# A minibinder for the beta subunit of a bacterial dioxygenase

The target was the hydroxylating subunit beta of a bacterial dioxygenase system.

Target sequence: MTDTTTTDTVTTDTEYVAAGRDLWWEIQDFFFMEADLLDTRQFDAWLALLHPQIEYRMPLARNVRRDQRDHEYTRPGESAWFDEGIETLSQRVAQINTGIHWAEEPASRISHLITNVRVFVPRGACAEPERVQAHSRFLVYQNRLQTETNLLVGRREDLLLRVDGQWRIRRRLILLNQNVLTAKALTTFF

Starting binder sequence: ESFEELVLRMMLELIEKIEEARRAGDEEKARRYRQAKWQLIDLAADGALSDEELEEAFEEMLEAIQ

The predicted pose of the binder on its target:
């Protein structure tokens, strides 16, 4: 039932409104479970949460004047720190699973703290919608050995689709609050 | 130039090559550069290589794709 013909192309002209409490809780639980998978290094299980046509993007950031905020981040089709589909994300997980490349040996202790979750549905959506937009904030804490600590703060804008009764990430936009200055910031999934 | 600045410069070079390959319609080459970007991230994060060794590994990755 993973149907690539479901309408994953969304016009933004439709008004979105806040979801009710039950759906909001459901999506929050999904994000908490996802964070658990990543923090316990269950990367194959994490891949199963991804839609086969996932768009996973972390754009480059620019320092812009207030009147040019539309250009603060690169757009789709422009350069990005990450602009990945299921194939390259799967290859990354396979690479991690080999342990041959450095790839966190010994592994960092990592925590994904997901918070400030907001969930939106199209106005007039039924009680069991097939798609939601979700915004979240993240703090990713990474500690290696005794002395090395990294903190990554930002937000995500997600399109989630219900596929066979389960939520799948169809699109994830990752907006980091800082320029990426270290390779370790880029070793984790967001 | 610090180590982190060196790595950032290498990352930006790979990003540019990915974009060039996509504009040329060469999606396989773009895919290979995306893989190289992940490899660079891992090598730099590991910290076992000197700057010179990392530069040599990076050039070898680029030569293998070009």
């Amino acid at each position: 039932m993973t149907d690539t013909t479901t309408t994953d192309t969304v016009t933004t002209d439709t008004e979105y409104v806040a979801a009710g409490r039950d759906l909001w809780w459901e999506i929050q639980d999904f994000f908490f479970m996802e964070a658990d998978l990543l923090d316990t290094r269950q990367f194959d299980a994490w891949l199963a949460l991804l839609h086969p046509q996932i768009e996973y993007r972390m754009p480059l950031a620019r320092n812009v004047r207030r009147d040019q905020r539309d250009h603060e981040y690169t757009r789709p089709g422009e350069s990005a720190w990450f602009d990945e589909g299921i194939e390259t994300l799967s290859q990354r997980v396979a690479q991690i699973n080999t342990g041959i490349h450095w790839a966190e040996e010994p592994a960092s202790r990592i925590s994904h703290l997901i918070t400030n979750v907001r969930v939106f549905v199209p106005r007039g959506a039924c009680a069991e919608p097939e798609r939601v937009q979700a915004h979240s904030r993240f703090l990713v804490y990474q500690n290696r050995l005794q002395t090395e600590t990294n903190l990554l703060v930002g937000r995500r804008e997600d399109l989630l689709l219900r596929v066979d009764g389960q939520w799948r990430i169809r699109r994830r936009l990752i907006l980091l609050n800082q320029n990426v200055l270290t390779a370790k910031a880029l070793t984790t999934f967001f | 130039e610090s180590f982190e600045e060196l790595v950032l410069r290498m990352m930006l070079e790979l990003i540019e090559k990915i974009e060039e390959a996509r504009r040329a319609g060469d999606e396989e080459k773009a895919r290979r550069y995306r893989q190289a970007k992940w490899q660079l991230i891992d090598l730099a994060a590991d910290g076992a290589l000197s700057d010179e060794e990392l530069e040599e590994a990076f050039e070898e990755m680029l030569e293998a794709i070009q």

All structures and effects on binding were computed predictions, not measurements.

## Trial 1: D42→P and A45→L

Both mutations lay in the binder's second helix. D42 formed a salt bridge with target R92, while A45 rested against target A183 and K184 and hydrogen-bonded through its backbone to target R144. Predicted affinity fell, and the starting design remained the parent.

P42 only grazed target Q95 and H101, and L45 lay against target T187. The salt bridge and backbone hydrogen bond were gone. Proline removes a charge and tends to distort helices, so it was a plausible cause, but its effect could not be separated from the leucine's.

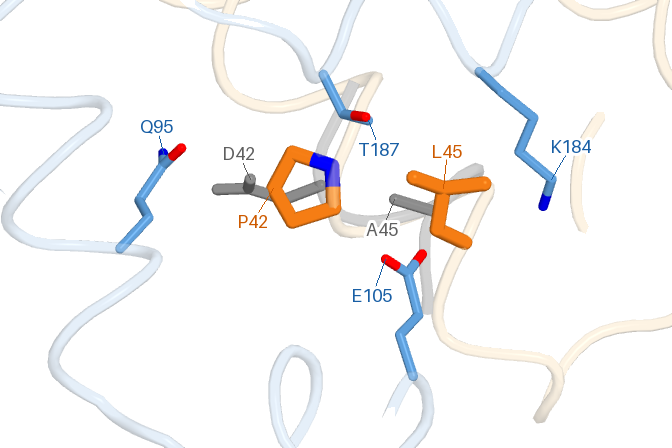
D42→P and A45→L near target Q95, E105, K184 and T187, with the old binder overlaid on the new pose (old side chains gray, new ones orange, target residues blue). Only one of the repeated predictions is pictured each time, with dashes for its possible hydrogen bonds; a bond that most other predictions lack is treated as absent in the text.

## Trial 2: L8→Y

In the binder's first helix, L8 leaned on target W81. Tyrosine left the ranking about the same and was not kept.

Y8 still met that tryptophan, and binder L12 picked up target L60. The site apparently had room for an aromatic ring without rewarding it.

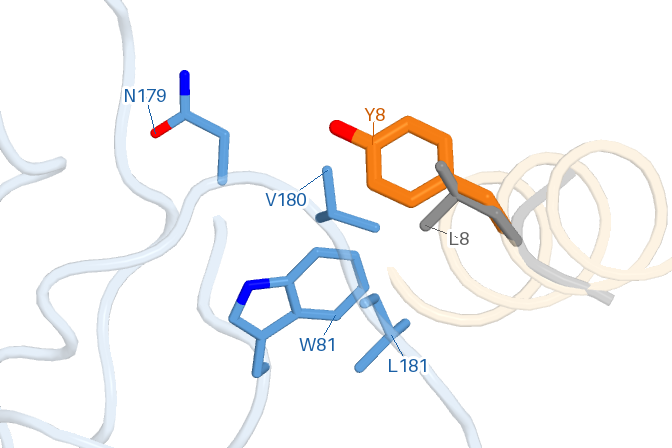
L8→Y beside target W81, N179, V180 and L181.

## Trial 3: R31→Q and A45→L

Binder R31, in helix 2, only brushed target T88 and Q91, while A45 sat against target A183 and K184. The pair was disfavored by the calculation and was dropped.

Q31 contacted target E87 and hydrogen-bonded to target T88. L45 kept the alanine's contacts and added target A103. These gains did not explain the loss. Removing a positive charge near E87 or accommodating the bulkier leucine may have carried a cost.

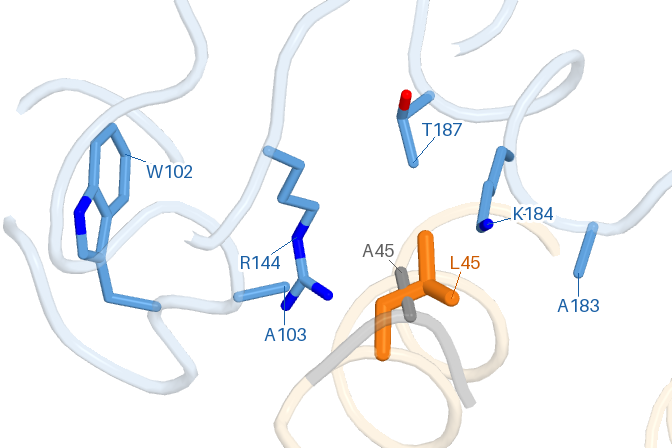
A45→L among target W102, A103, R144, A183, K184 and T187.

## Trial 4: D46→E

Binder D46, in helix 2, made marginal contact with target R144. With glutamate there, predicted affinity was essentially unchanged, and the parent stood.

E46 merely skimmed target W102 and A103. Lengthening the side chain probably mattered little because neither acid had a firm partner.

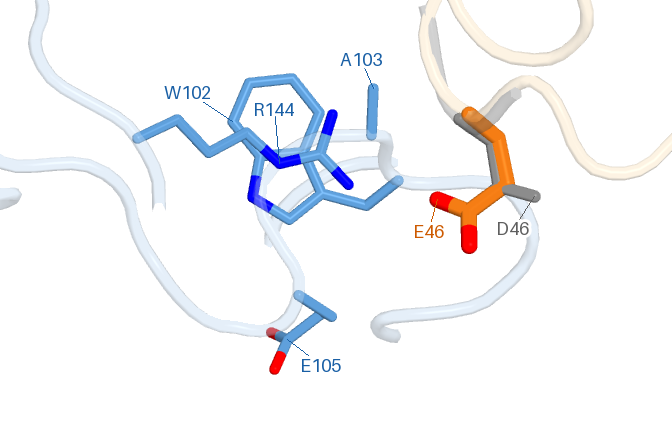
D46→E near target W102, A103, E105 and R144.

## Trial 5: D42→K

This mutation reversed the charge of binder D42, the salt-bridge partner of target R92. The design ranked far lower than the parent and was discarded.

The binder could not be placed reliably, so the lysine's contacts were unknown. The likely cause was the exchange of an attraction to R92 for a repulsion.

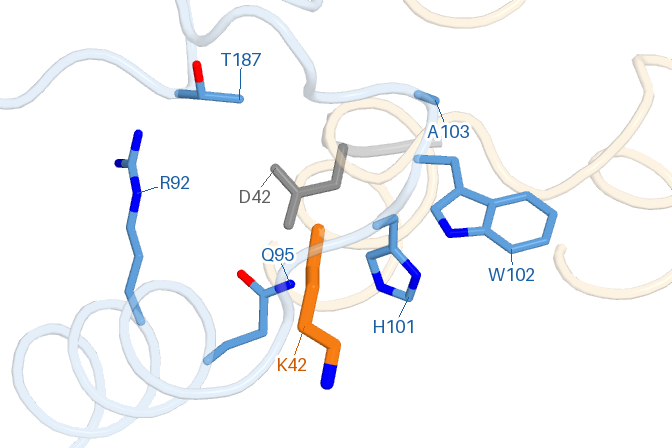
D42→K with target R92, Q95, H101, W102, A103 and T187.

## Trial 6: Q35→S

Binder Q35, in helix 2, lay just within reach of target Q91. Serine was neither favored nor disfavored by the calculation, and glutamine stayed.

S35 touched Q91 just as faintly, while binder R31 gained a hydrogen bond to it. The glutamine seemed to contribute little that shortening could take away.

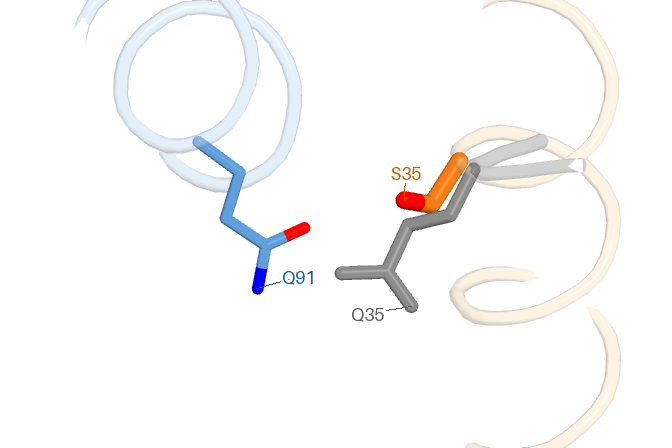
Q35→S next to target Q91.

## Trial 7: D42→R and D46→I

Two binder acids were replaced: D42, which paired with target R92, and D46, which grazed target R144. The modelled interaction got weaker, so neither mutation was retained.

R42 found a different salt bridge, to target E104, and I46 rested on the same glutamate. Meanwhile binder W38 and I41 both left target F82. The new ion pair apparently could not make up for losing the original one and the hydrophobic packing, although the isoleucine's share was unresolved.

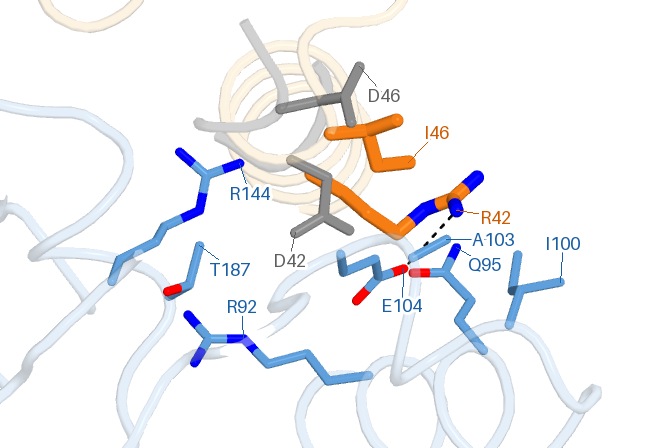
D42→R and D46→I amid target residues including R92, Q95, E104 and R144.

## Trial 8: E19→K

On helix 1, binder E19 hydrogen-bonded to target S79. The lysine variant ranked level with the parent and was not adopted.

K19 made only glancing contact with target G77 and S79. Elsewhere, binder R34 gained a salt bridge to target E84, and binder L12 left target W81. Either these changes balanced or the original hydrogen bond was worth little.

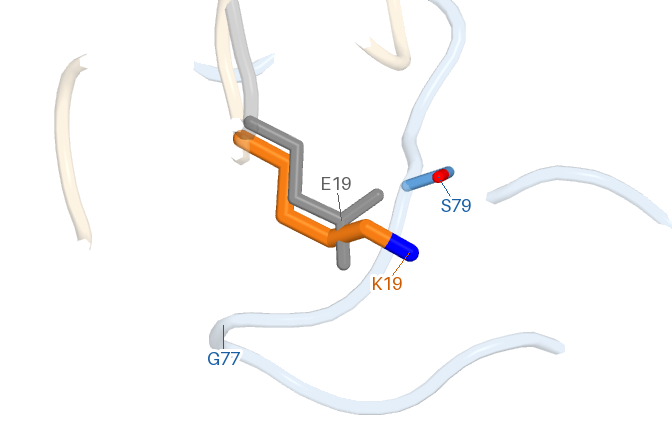
E19→K beside target G77 and S79.

## Trial 9: E4→M and A45→I

Binder E4, early in helix 1, lay on target T182. Binder A45 nestled against target A183 and K184, its backbone bonded to target R144. Predicted affinity fell steeply, and the parent was kept.

No dependable binding geometry emerged. A branched isoleucine may have crowded the alanine's site, consistent with the losses in both leucine trials, but position 45 had changed alongside another residue each time.

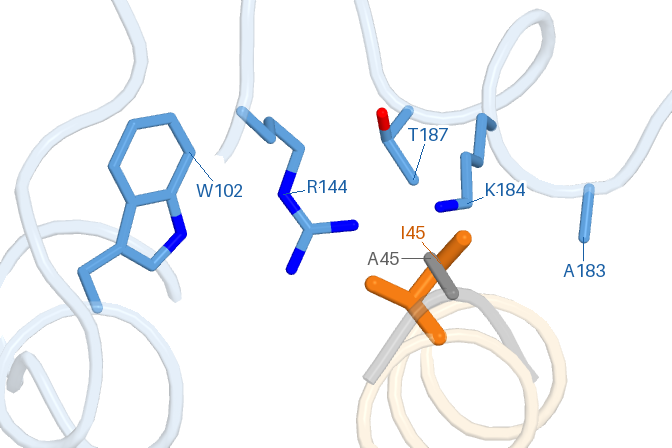
A45→I with target W102, R144, A183, K184 and T187.

## Trial 10: W38→E

The indole of binder W38, in helix 2, lay against target F82 and R92. Glutamate ranked lower, and tryptophan stayed.

E38 touched target T88 and formed a salt bridge with target R92, but binder D42 lost its own bridge to that arginine. The new carboxylate also sat near the like charge of target E84, and neither E38 nor binder I41 covered target F82. The mutation probably sacrificed nonpolar packing merely to relocate an ion pair.

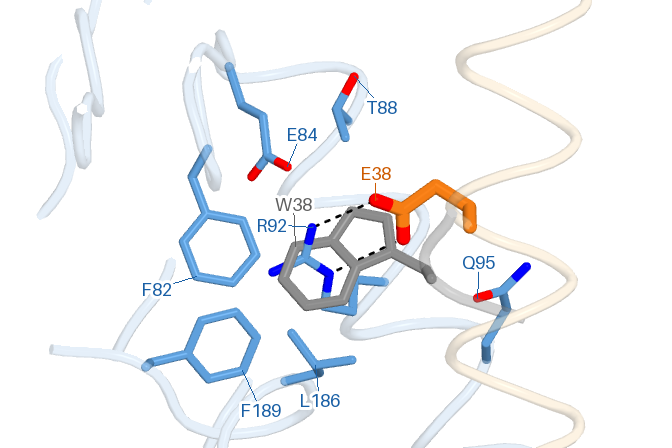
W38→E surrounded by target residues including F82, E84, T88 and R92.

## Trial 11: Q39→M

Binder Q39, in helix 2, scarcely reached target Q95. Methionine made no appreciable difference to the modelled interaction and was set aside.

M39 engaged Q95 no more closely, suggesting a position too peripheral for added hydrophobicity to help.

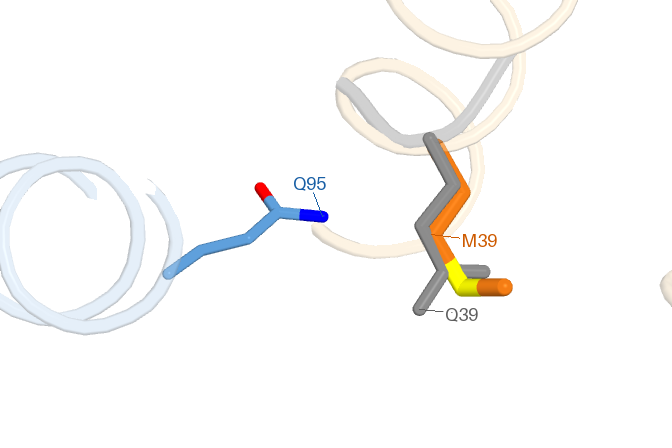
Q39→M near target Q95.

## Trial 12: R34→K

Binder R34, in helix 2, rested on target T88. With lysine, predicted affinity rose, and this design became the parent.

K34 kept that contact and added a hydrogen bond to the backbone of target D83. Binder R31 settled against target Q91, while binder E4 left target T182. The compact ammonium group may have fitted beside the backbone carbonyl more easily than arginine's broad guanidinium, while preserving positive charge near an acidic stretch.

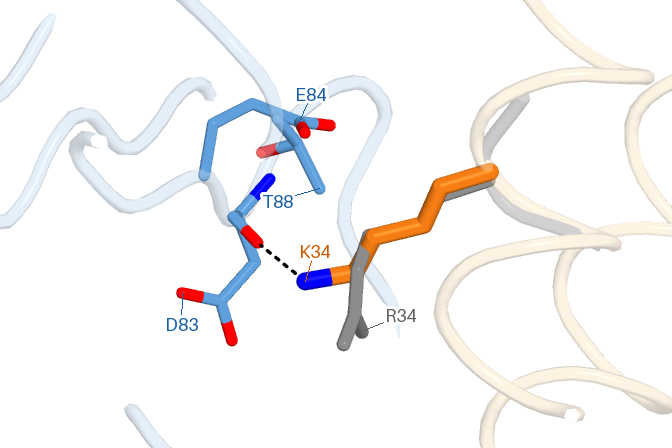
R34→K beside target D83, E84 and T88.

## Trial 13: L8→I and W38→Q

Binder L8 contacted target W81, and binder W38 covered target F82 and R92. The calculation strongly disfavored the double mutant, leaving the parent in place.

The binder shifted on the target. I8 touched target W81, L181, T182 and L186, while Q38 met target T88 and R92 but not F82. Binder E19, R31 and K34 all lost packing contacts. Removal of the indole was the likelier cause, given trial 10, although the isoleucine could have contributed.

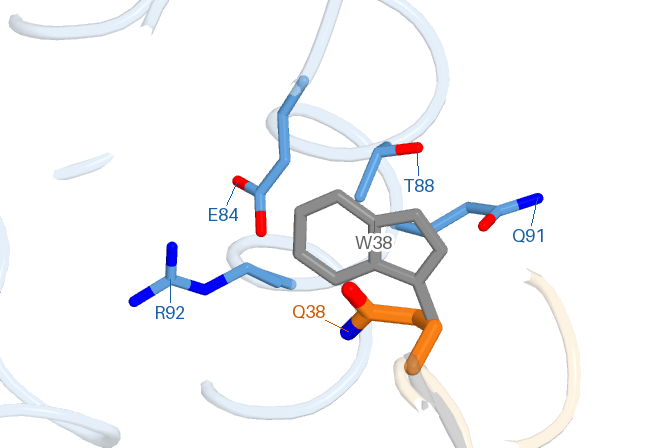
W38→Q near target E84, T88, Q91 and R92, with the old binder overlaid on the new pose.

## Trial 14: M11→I and E19→Q

In helix 1, binder M11 lay on target W81, and binder E19 hydrogen-bonded to the side chain and backbone of target S79. The modelled interaction got stronger, and both mutations passed into the parent.

I11 spanned target W81 and L186. Q19 stayed against target S79 and hydrogen-bonded to the backbone of target G77. Binder E4, L8 and L12 gained contacts with target T182, L181 and L60, respectively, although binder I41 left target F82. Closer seating of helix 1 probably explained the gain, which could not be assigned to either mutation alone.

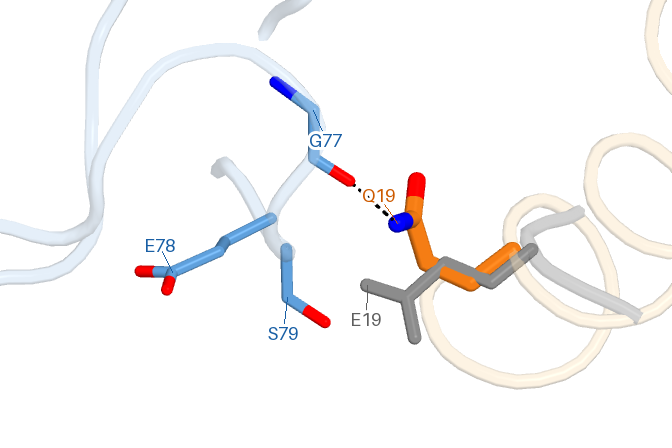
E19→Q alongside target G77, E78 and S79.

## Trial 15: Q35→M

In the parent, binder Q35 had no consistent contact with the target. The methionine variant ranked higher and was kept.

M35 lay along target T88, Q91 and Q95, on one face of a helix, and hydrogen-bonded through its backbone to Q95. Binder A45 lost contact with target A183. The flexible, nonpolar methionine probably covered the aliphatic parts of those polar residues in a way that glutamine and the short serine had not.

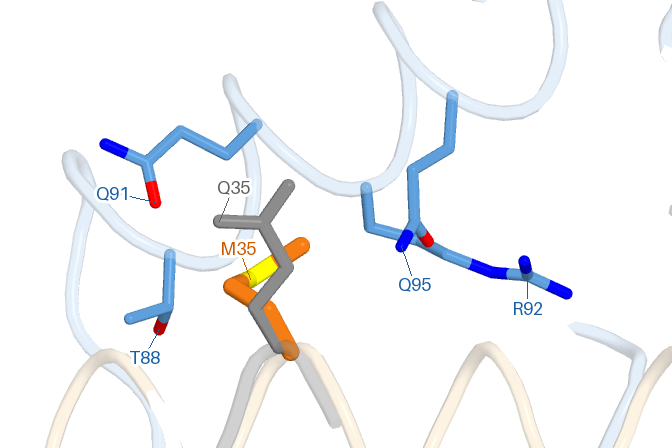
Q35→M with target T88, Q91, R92 and Q95.

## The final design

The best design carried M11→I, E19→Q, R34→K and Q35→M. It ranked far higher than the starting binder, and its interface was predicted with confidence.

Final binder sequence: ESFEELVLRMILELIEKIQEARRAGDEEKARRYKMAKWQLIDLAADGALSDEELEEAFEEMLEAIQ

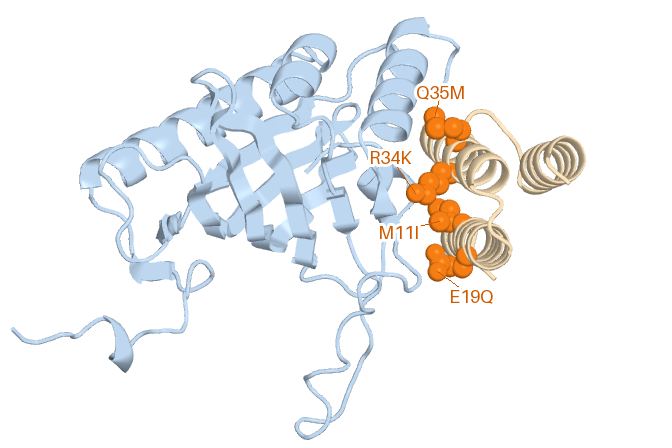
The final complex, with the target pale blue, the binder pale orange and the side chains that differ from the start as orange spheres.

## What this target wants from a binder

The predictions favored a nonpolar face on helix 1, with binder L8, I11, L12 and I15 gathered around target W81. I11 was favored together with a glutamine at binder position 19, which reached the backbone of a target loop.

On helix 2, they favored a large aromatic at binder position 38 against target F82 and R92, an acid at 42 facing target R92, methionine at 35 along the target helix, and lysine at 34 near the backbone of target D83. Binder R22, R31 and K37 paired with target D83, E87 and E84, and binder I41 covered target A183, L186 and T187, but none of these binder residues was tested alone.

The changes to avoid, by these calculations, were a positive charge at binder position 42 and a polar replacement for W38. Proline at 42 and bulky residues at 45 were also suspect, though tried only with other mutations. The single substitutions at binder positions 8, 39 and 46 brought no predicted gain.